Nanobody design against viral endonuclease V

The target was endonuclease V from a virus, with the sequence: MTRVNTIDPTLLLDQHLTREYQEITRVSTLARPYTAKDRVPKAYTLGTGHVIFFYDKGEFLRKRCELLYAECIRRGFNVEYKEYRAHPNGMNKDWQPSMSDHLVNLQRLQEKLDMKPDWYRYLREDLNDPHHYENLPLLVRL

The starting nanobody, numbered sequentially along its chain, was: QVQLVESGGGLVQPGRSLRLSCAASGYSLSGLHLAWYRQAPGKQRELVASINALGRAYYADSVKGRFTISRDNGKNTVYLQMNSLKPEDTAVYYCNVIGANYWGQGTQVTVSS

Folding the sequences together gives this model.
């Protein structure tokens, strides 16, 4: 499932960062049959309606796609630059996540980290590597 | 509306103890990694202690052995037990979810003879 995060890309675990970058442009494709009279959900959620919520938020997604790319390059991942295509019919609003929207993402990220601590990496290194641990953002420390 | 409210600060003599509380409303702290920070006048806010969802705690070297962070998910509250207080511990103390960009008013701790 395509999932758009609100967390600063520099704080994302490698697997979450690269997956979001790879998937974010799918929202532009999925929004193409959508029209201005169609309703989008009013609330950001991580479940049903998550992708549809973004169908009128092309400007937010464009900016986020740029930030995700920059962080992937900073970490040394070999990714292609992908221009985020504008949504049709002027559906290119920006969006400012609320405090509760951000907390939903922090909770989900921290739950996933706690469930699979040995699978995740940051800056291409294991989270338990003693040479790397003190350089980890606090959000991703075990 | 999400709020984090710190309490339990006060003026105490060196060597004494205080227990800080941080109650959250509008959002569950369960599953979140939580922290206490402090900010002395003219200094940047610094991490004091953190606790993950499994109860593992981290402490700054300056407080290790004297402070204990704990959580009570049923009360949606995080605590900081501060023992053997020193004048250097004087600061406004804040709690937060790790990674969050909002701050409450904090609670003042003053350690002075």
């Amino acid at each position: 499932m395509t999932r758009v995060n609100t967390i600063d890309p520099t704080l994302l675990l490698d697997q979450h960062l690269t997956r979001e970058y790879q998937e974010i442009t799918r929202v532009s494709t999925l929004a193409r049959p959508y029209t201005a009279k169609d309703r989008v959900p009013k609330a950001y959620t991580l479940g049903t309606g998550h992708v549809i919520f973004f169908y009128d938020k092309g400007e937010f997604l464009r900016k986020r796609c740029e930030l995700l790319y920059a962080e992937c390059i900073r970490r040394g991942f070999n990714v292609e630059y992908k221009e985020y295509r504008a949504h049709p019919n002027g559906m290119n609003k920006d969006w400012q996540p609320s405090m509760s929207d951000h907390l939903v993402n922090l909770q989900r990220l921290q739950e996933k980290l706690d469930m699979k601590p040995d699978w995740y990496r940051y800056l291409r290194e294991d989270l338990n590597d003693p040479h790397h641990y003190e350089n980890l953002p606090l959000l991703v420390r075990l | 509306q999400v709020q984090l409210v710190e309490s339990g600060g006060g003026l105490v003599q060196p060597g004494r103890s205080l227990r800080l509380s941080c109650a959250a409303s509008g959002y569950s702290l369960s599953g979140l990694h939580l922290a206490w920070y402090r900010q002395a006048p003219g200094k940047q806010r610094e991490l004091v202690a953190s606790i993950n969802a499994l109860g593992r705690a981290y402490y700054a070297d300056s407080v290790k052995g004297r402070f204990t962070i704990s959580r009570d998910n049923g009360k949606n509250t995080v605590y900081l037990q501060m023992n053997s207080l020193k004048p250097e511990d004087t600061a406004v103390y804040y709690c937060n979810v790790i990674g969050a960009n909002y701050w409450g008013q904090g609670t003042q701790v003053t350690v002075s003879s």

All structures and binding outcomes described here were computed, not measured.

The first design made the edit A53S in CDR2, where the alanine had no lasting contact with the target. It ranked far higher than the starting nanobody and became the running best. S53 hydrogen-bonded to target D114 through both side chain and backbone, and binder H33, N52 and L54 also settled against D114. The small hydroxyl probably anchored the loop to this carboxylate.

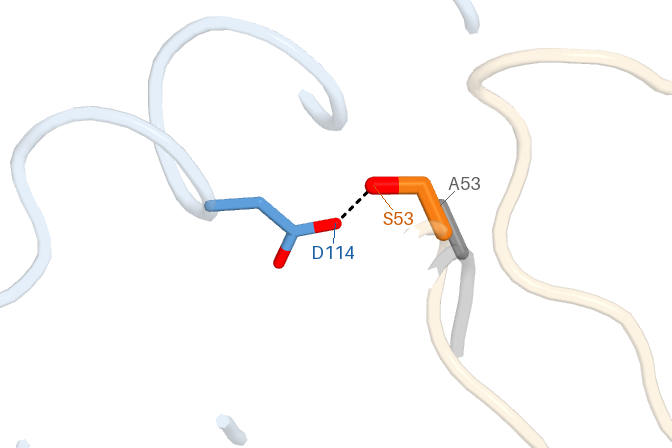
A53S beside target D114, with the old side chain in gray, the new one in orange and target residues in blue. Each close-up shows one of several predicted models, with close polar atoms joined by dashes; the description keeps to bonds found in a majority of the models.

In CDR3, A100H replaced an alanine that grazed target H102 and L106. The edit was predicted to diminish binding sharply. The histidine met target M99 and L103 and hydrogen-bonded to the M99 backbone, but binder H33 lost its bonds to target Q110 and D114. The larger ring may have disturbed the seating of the neighboring loops.

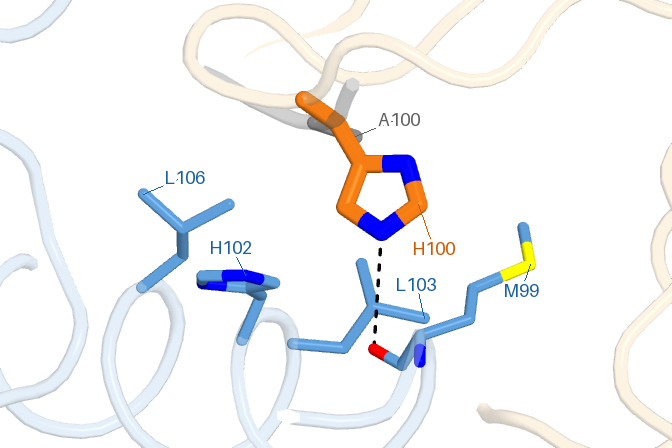
A100H with target M99, H102, L103 and L106.

S53R exchanged the serine bonded to target D114 for arginine. The design ranked about level with the running best, and S53 stayed. R53 formed a salt bridge with D114 and a hydrogen bond to target Q110, while binder S30 and H33 lost bonds to target Q107 and Q110, respectively. Gains and losses apparently canceled.

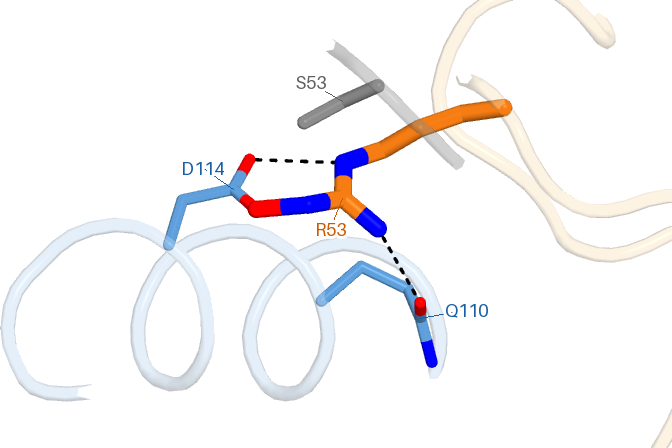
S53R with target Q110 and D114.

S30F altered a CDR1 residue whose backbone hydrogen-bonded to target Q107. This design was expected to be a weaker binder. The backbone bond survived, but the ring found no partner, and binder H33 traded its bonds to target Q110 and D114 for contact with L139. The added bulk seemed to unsettle CDR1 for little return.

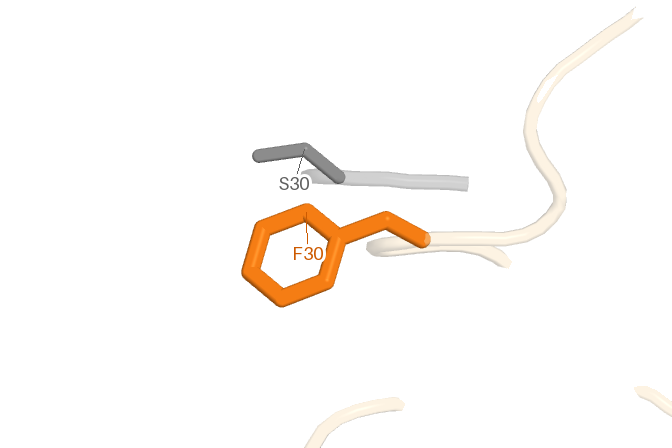
S30F, with no target residue near enough to be drawn.

H33V removed the CDR1 histidine that lay against target Q110 and D114 and hydrogen-bonded to both. The edit was expected to help, and it joined A53S in the running best. V33 rested against target L139, and binder R56 gained hydrogen bonds to target Y133 and the L142 backbone. A compact nonpolar side chain probably suited the leucine patch well enough to outweigh the lost polar contacts, which included the S53 backbone bond to D114.

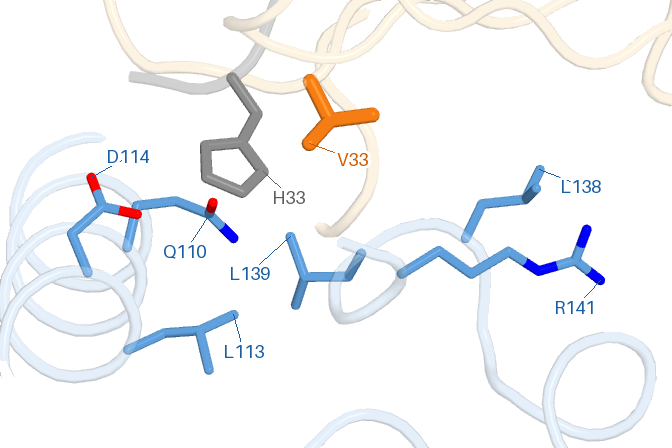
H33V with target Q110, L113, D114, L138, L139 and R141.

R56A shortened the CDR2 arginine that reached target Y133 and L142. The design ranked lower than the running best. Alanine made no persistent contact, suggesting that the arginine's length and hydrogen-bond donors had helped hold the target's C-terminal end.

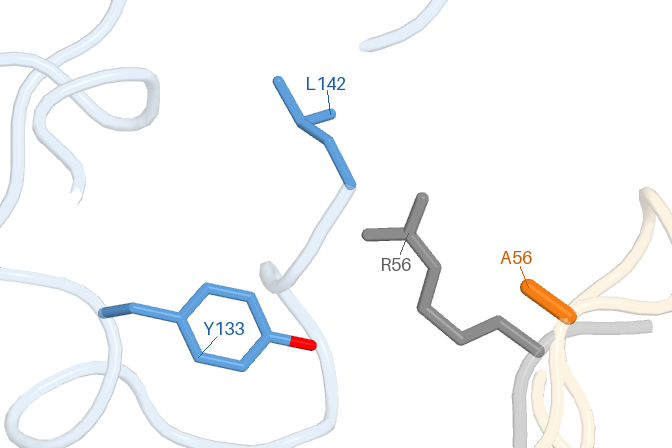
R56A with target Y133 and L142.

S50D placed an acid in CDR2, where serine had only brushed target L138. It was expected to hurt considerably. D50 formed a salt bridge with target R141, but binder Y58 moved from L138 to R141, and binder R56 lost its bond to target Y133. Stripping water from a charge beside a leucine may have cost more than the salt bridge repaid.

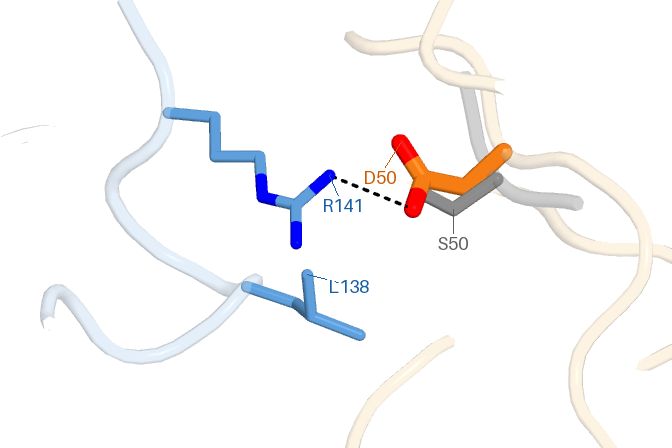
S50D with target L138 and R141.

V97L lengthened the CDR3 valine that sat against target L103. The result was expected to be a much weaker binder. L97 touched target M99 and L106 instead, and binder Y27 lost its hydrogen bond to the L103 backbone. The extra carbon probably spoiled a close fit against this helix.

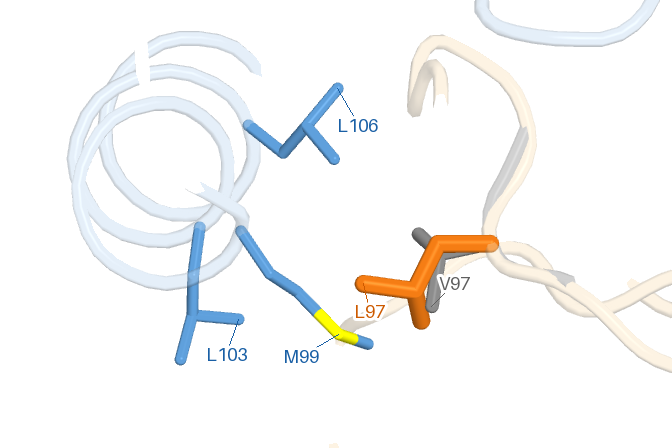
V97L with target M99, L103 and L106.

S50V put a nonpolar side chain in place of the serine at the edge of target L138. It ranked far below the running best. V50 did make firm contact with L138, but binder Y58 lost its own. Valine may simply have displaced a better partner for that leucine.

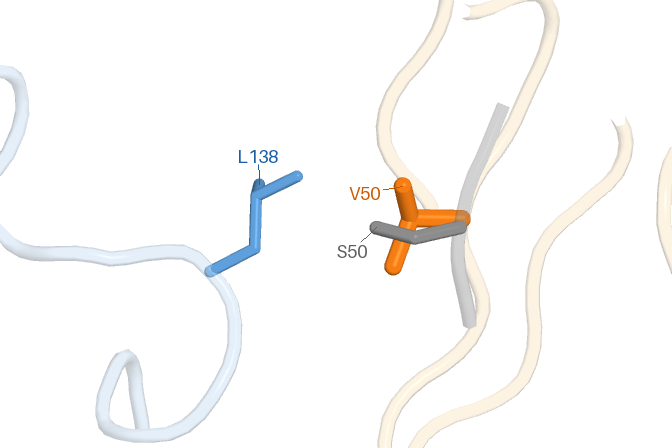
S50V with target L138.

I98L swapped the CDR3 isoleucine, which leaned on target L139, for its isomer. A steep drop in binding was predicted. L98 touched both target L138 and L139, so the contacts did not explain the result. Isoleucine's branch close to the backbone may have mattered for the shape of the loop.

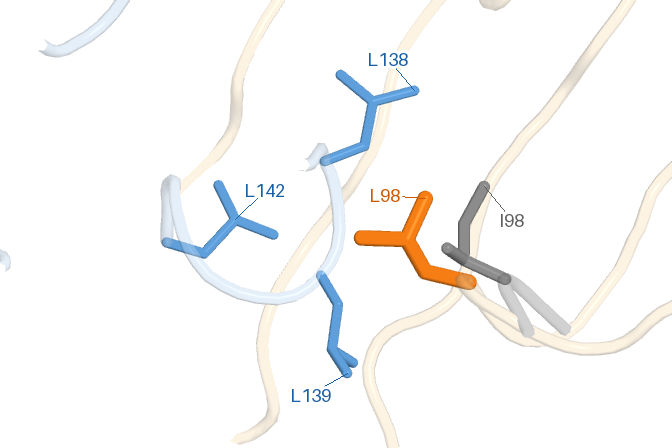
I98L with target L138, L139 and L142.

Y102F removed the hydroxyl from a CDR3 tyrosine lying against target M99. The edit was expected to hurt. The phenylalanine contacted target S98, M99 and H102, while binder R56 lost its bond to target Y133. The local contacts offered no clear cause, although the hydroxyl may have suited this partly polar surface.

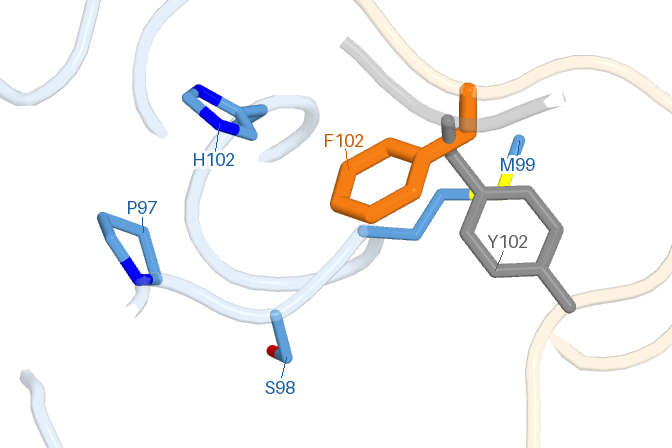
Y102F with target P97, S98, M99 and H102.

A57T changed a CDR2 alanine that made no regular contact with the target. Predicted binding was essentially unchanged, and the edit was not kept. Threonine also stayed clear of the target, which probably explained the tolerance.

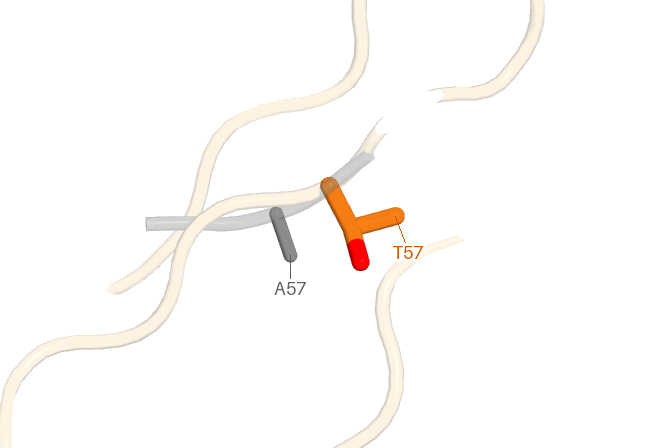
A57T, with no target residue within drawing range.

Y27L replaced the CDR1 tyrosine that lay against target L103 and hydrogen-bonded to its backbone and to target Q107. This design ranked much lower. The nanobody shifted on the target, L27 held no stable contact, and framework residue V2 came away from target M99, S100 and L103. Leucine apparently lacked the reach to brace this side of the interface.

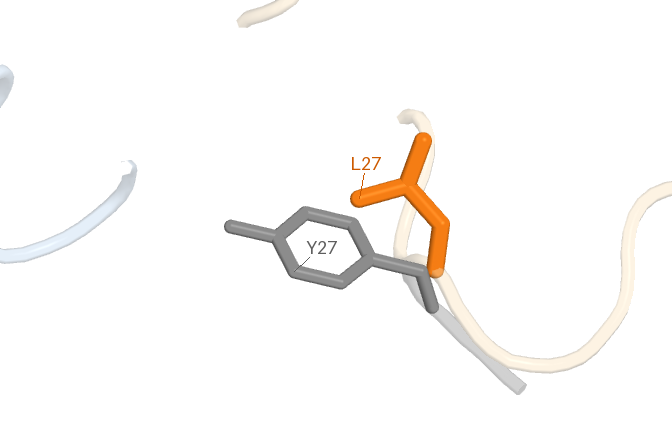
Y27L with the old binder laid onto the new pose and no target residue close enough to draw.

S50G removed the side chain that skimmed target L138. The edit was predicted to diminish binding greatly. G50 only grazed target L142, binder N52 moved onto that residue, and binder R56 lost its bonds to target Y133 and L142. Serine may have been supporting the arrangement of CDR2 despite its slight direct contact.

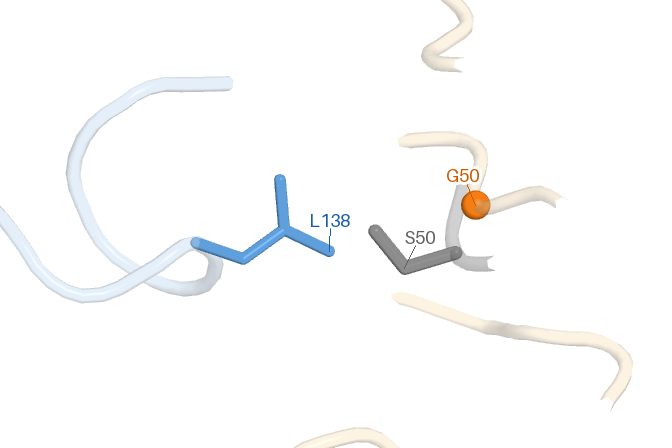
S50G with target L138.

S50W substituted tryptophan for the same serine near target L138. It too ranked far lower, and the nanobody could not be placed reliably on the target. The large ring probably did not fit. Together, the substitutions here suggested a confined site that favored a small, uncharged polar side chain.

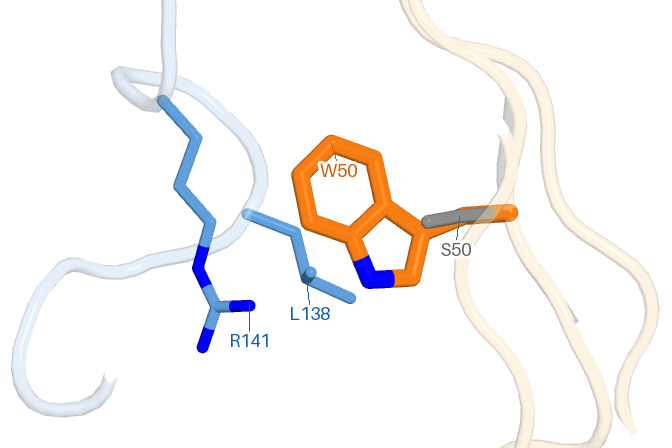
S50W laid onto the earlier design's pose, with target L138 and R141.

L54R replaced a CDR2 leucine that had no sustained target contact in the running best. It was predicted to boost binding and was carried forward with H33V and A53S. R54 formed a salt bridge with target D114 and lay against target L142, while binder Y102 gained a hydrogen bond to the backbone of target P97. Arginine likely suited the site by offering a charged tip to the acid and a long stem to the leucine.

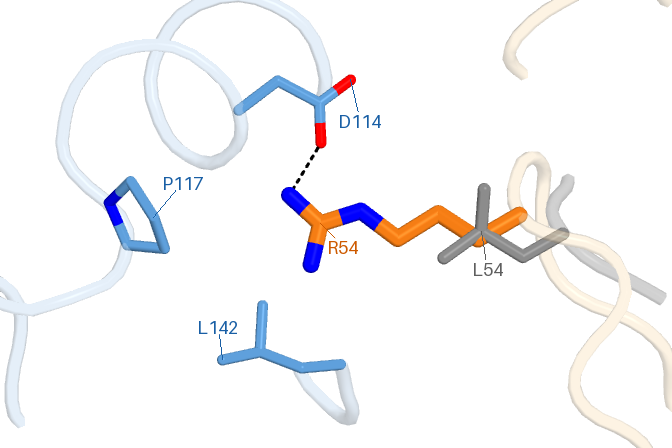
L54R with target D114, P117 and L142.

Y27M put methionine in place of the tyrosine, which now rested against target L103 and V104. The design was expected to be a weaker binder than the running best. M27 retained both contacts, so these alone did not account for the decline. A flexible chain may have reached the helix better than leucine had, yet covered it less well than a rigid ring.

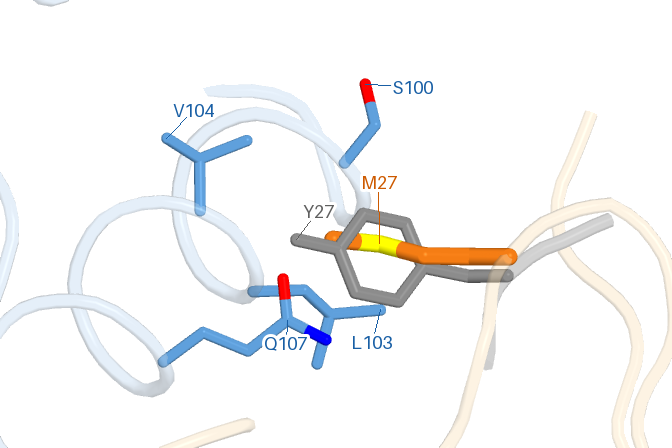
Y27M with target S100, L103, V104 and Q107.

G99P altered a CDR3 glycine in light contact with target I7, L11, H102 and L106. It was expected to hurt badly, and no dependable binding arrangement emerged. Proline restricts the backbone and adds bulk, either of which could have kept the loop from fitting so close to the target.

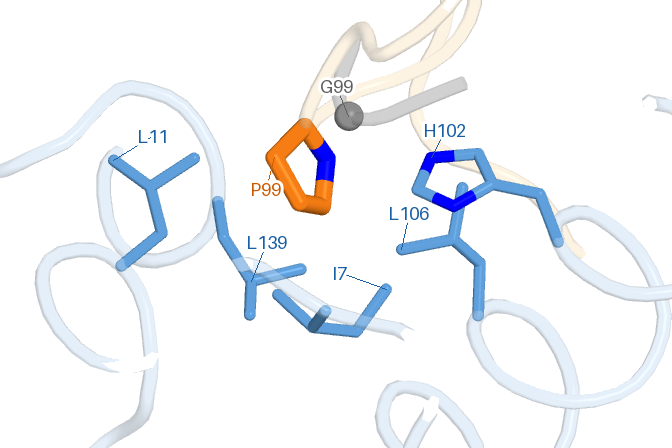
G99P with target I7, L11, H102, L106 and L139.

The best design overall was H33V/A53S/L54R, which ranked far higher than the starting nanobody and had a confidently predicted interface. Its sequence was: QVQLVESGGGLVQPGRSLRLSCAASGYSLSGLVLAWYRQAPGKQRELVASINSRGRAYYADSVKGRFTISRDNGKNTVYLQMNSLKPEDTAVYYCNVIGANYWGQGTQVTVSS

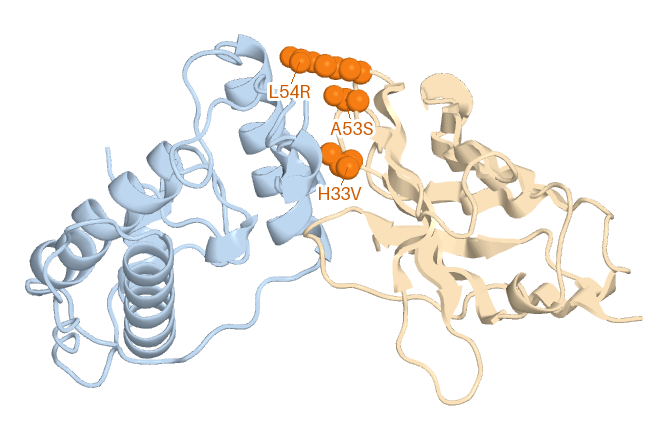
The final complex, with the target in pale blue, the binder in pale orange and the side chains that differ from the start as orange spheres.

The predictions favored a binder that covered two nonpolar patches. On the target helix bearing M99, L103, V104 and L106, binder V2, L4, Y27, L32, V97 and Y102 carried the contact, with tyrosine preferred at 27 and 102 and valine at 97. Target L138 and L139 were covered by binder V33, L47, Y58 and I98, with valine favored over histidine at 33 and isoleucine over leucine at 98.

Beside these patches, the predictions favored hydrogen-bond donors and positive charge in CDR2: binder R54 for target D114, and binder N52 and R56 for the backbone of target R141 and L142. Serine or arginine at binder position 53 ranked above alanine, although S53 no longer held a steady contact in the final model. The changes to avoid were added bulk at binder S30, V97 and A100, proline at G99, shortening R56, and every replacement tried at S50. Even a new salt bridge or nonpolar contact was disfavored when it came with the loss of a neighbor's hold on the target, as at position 50.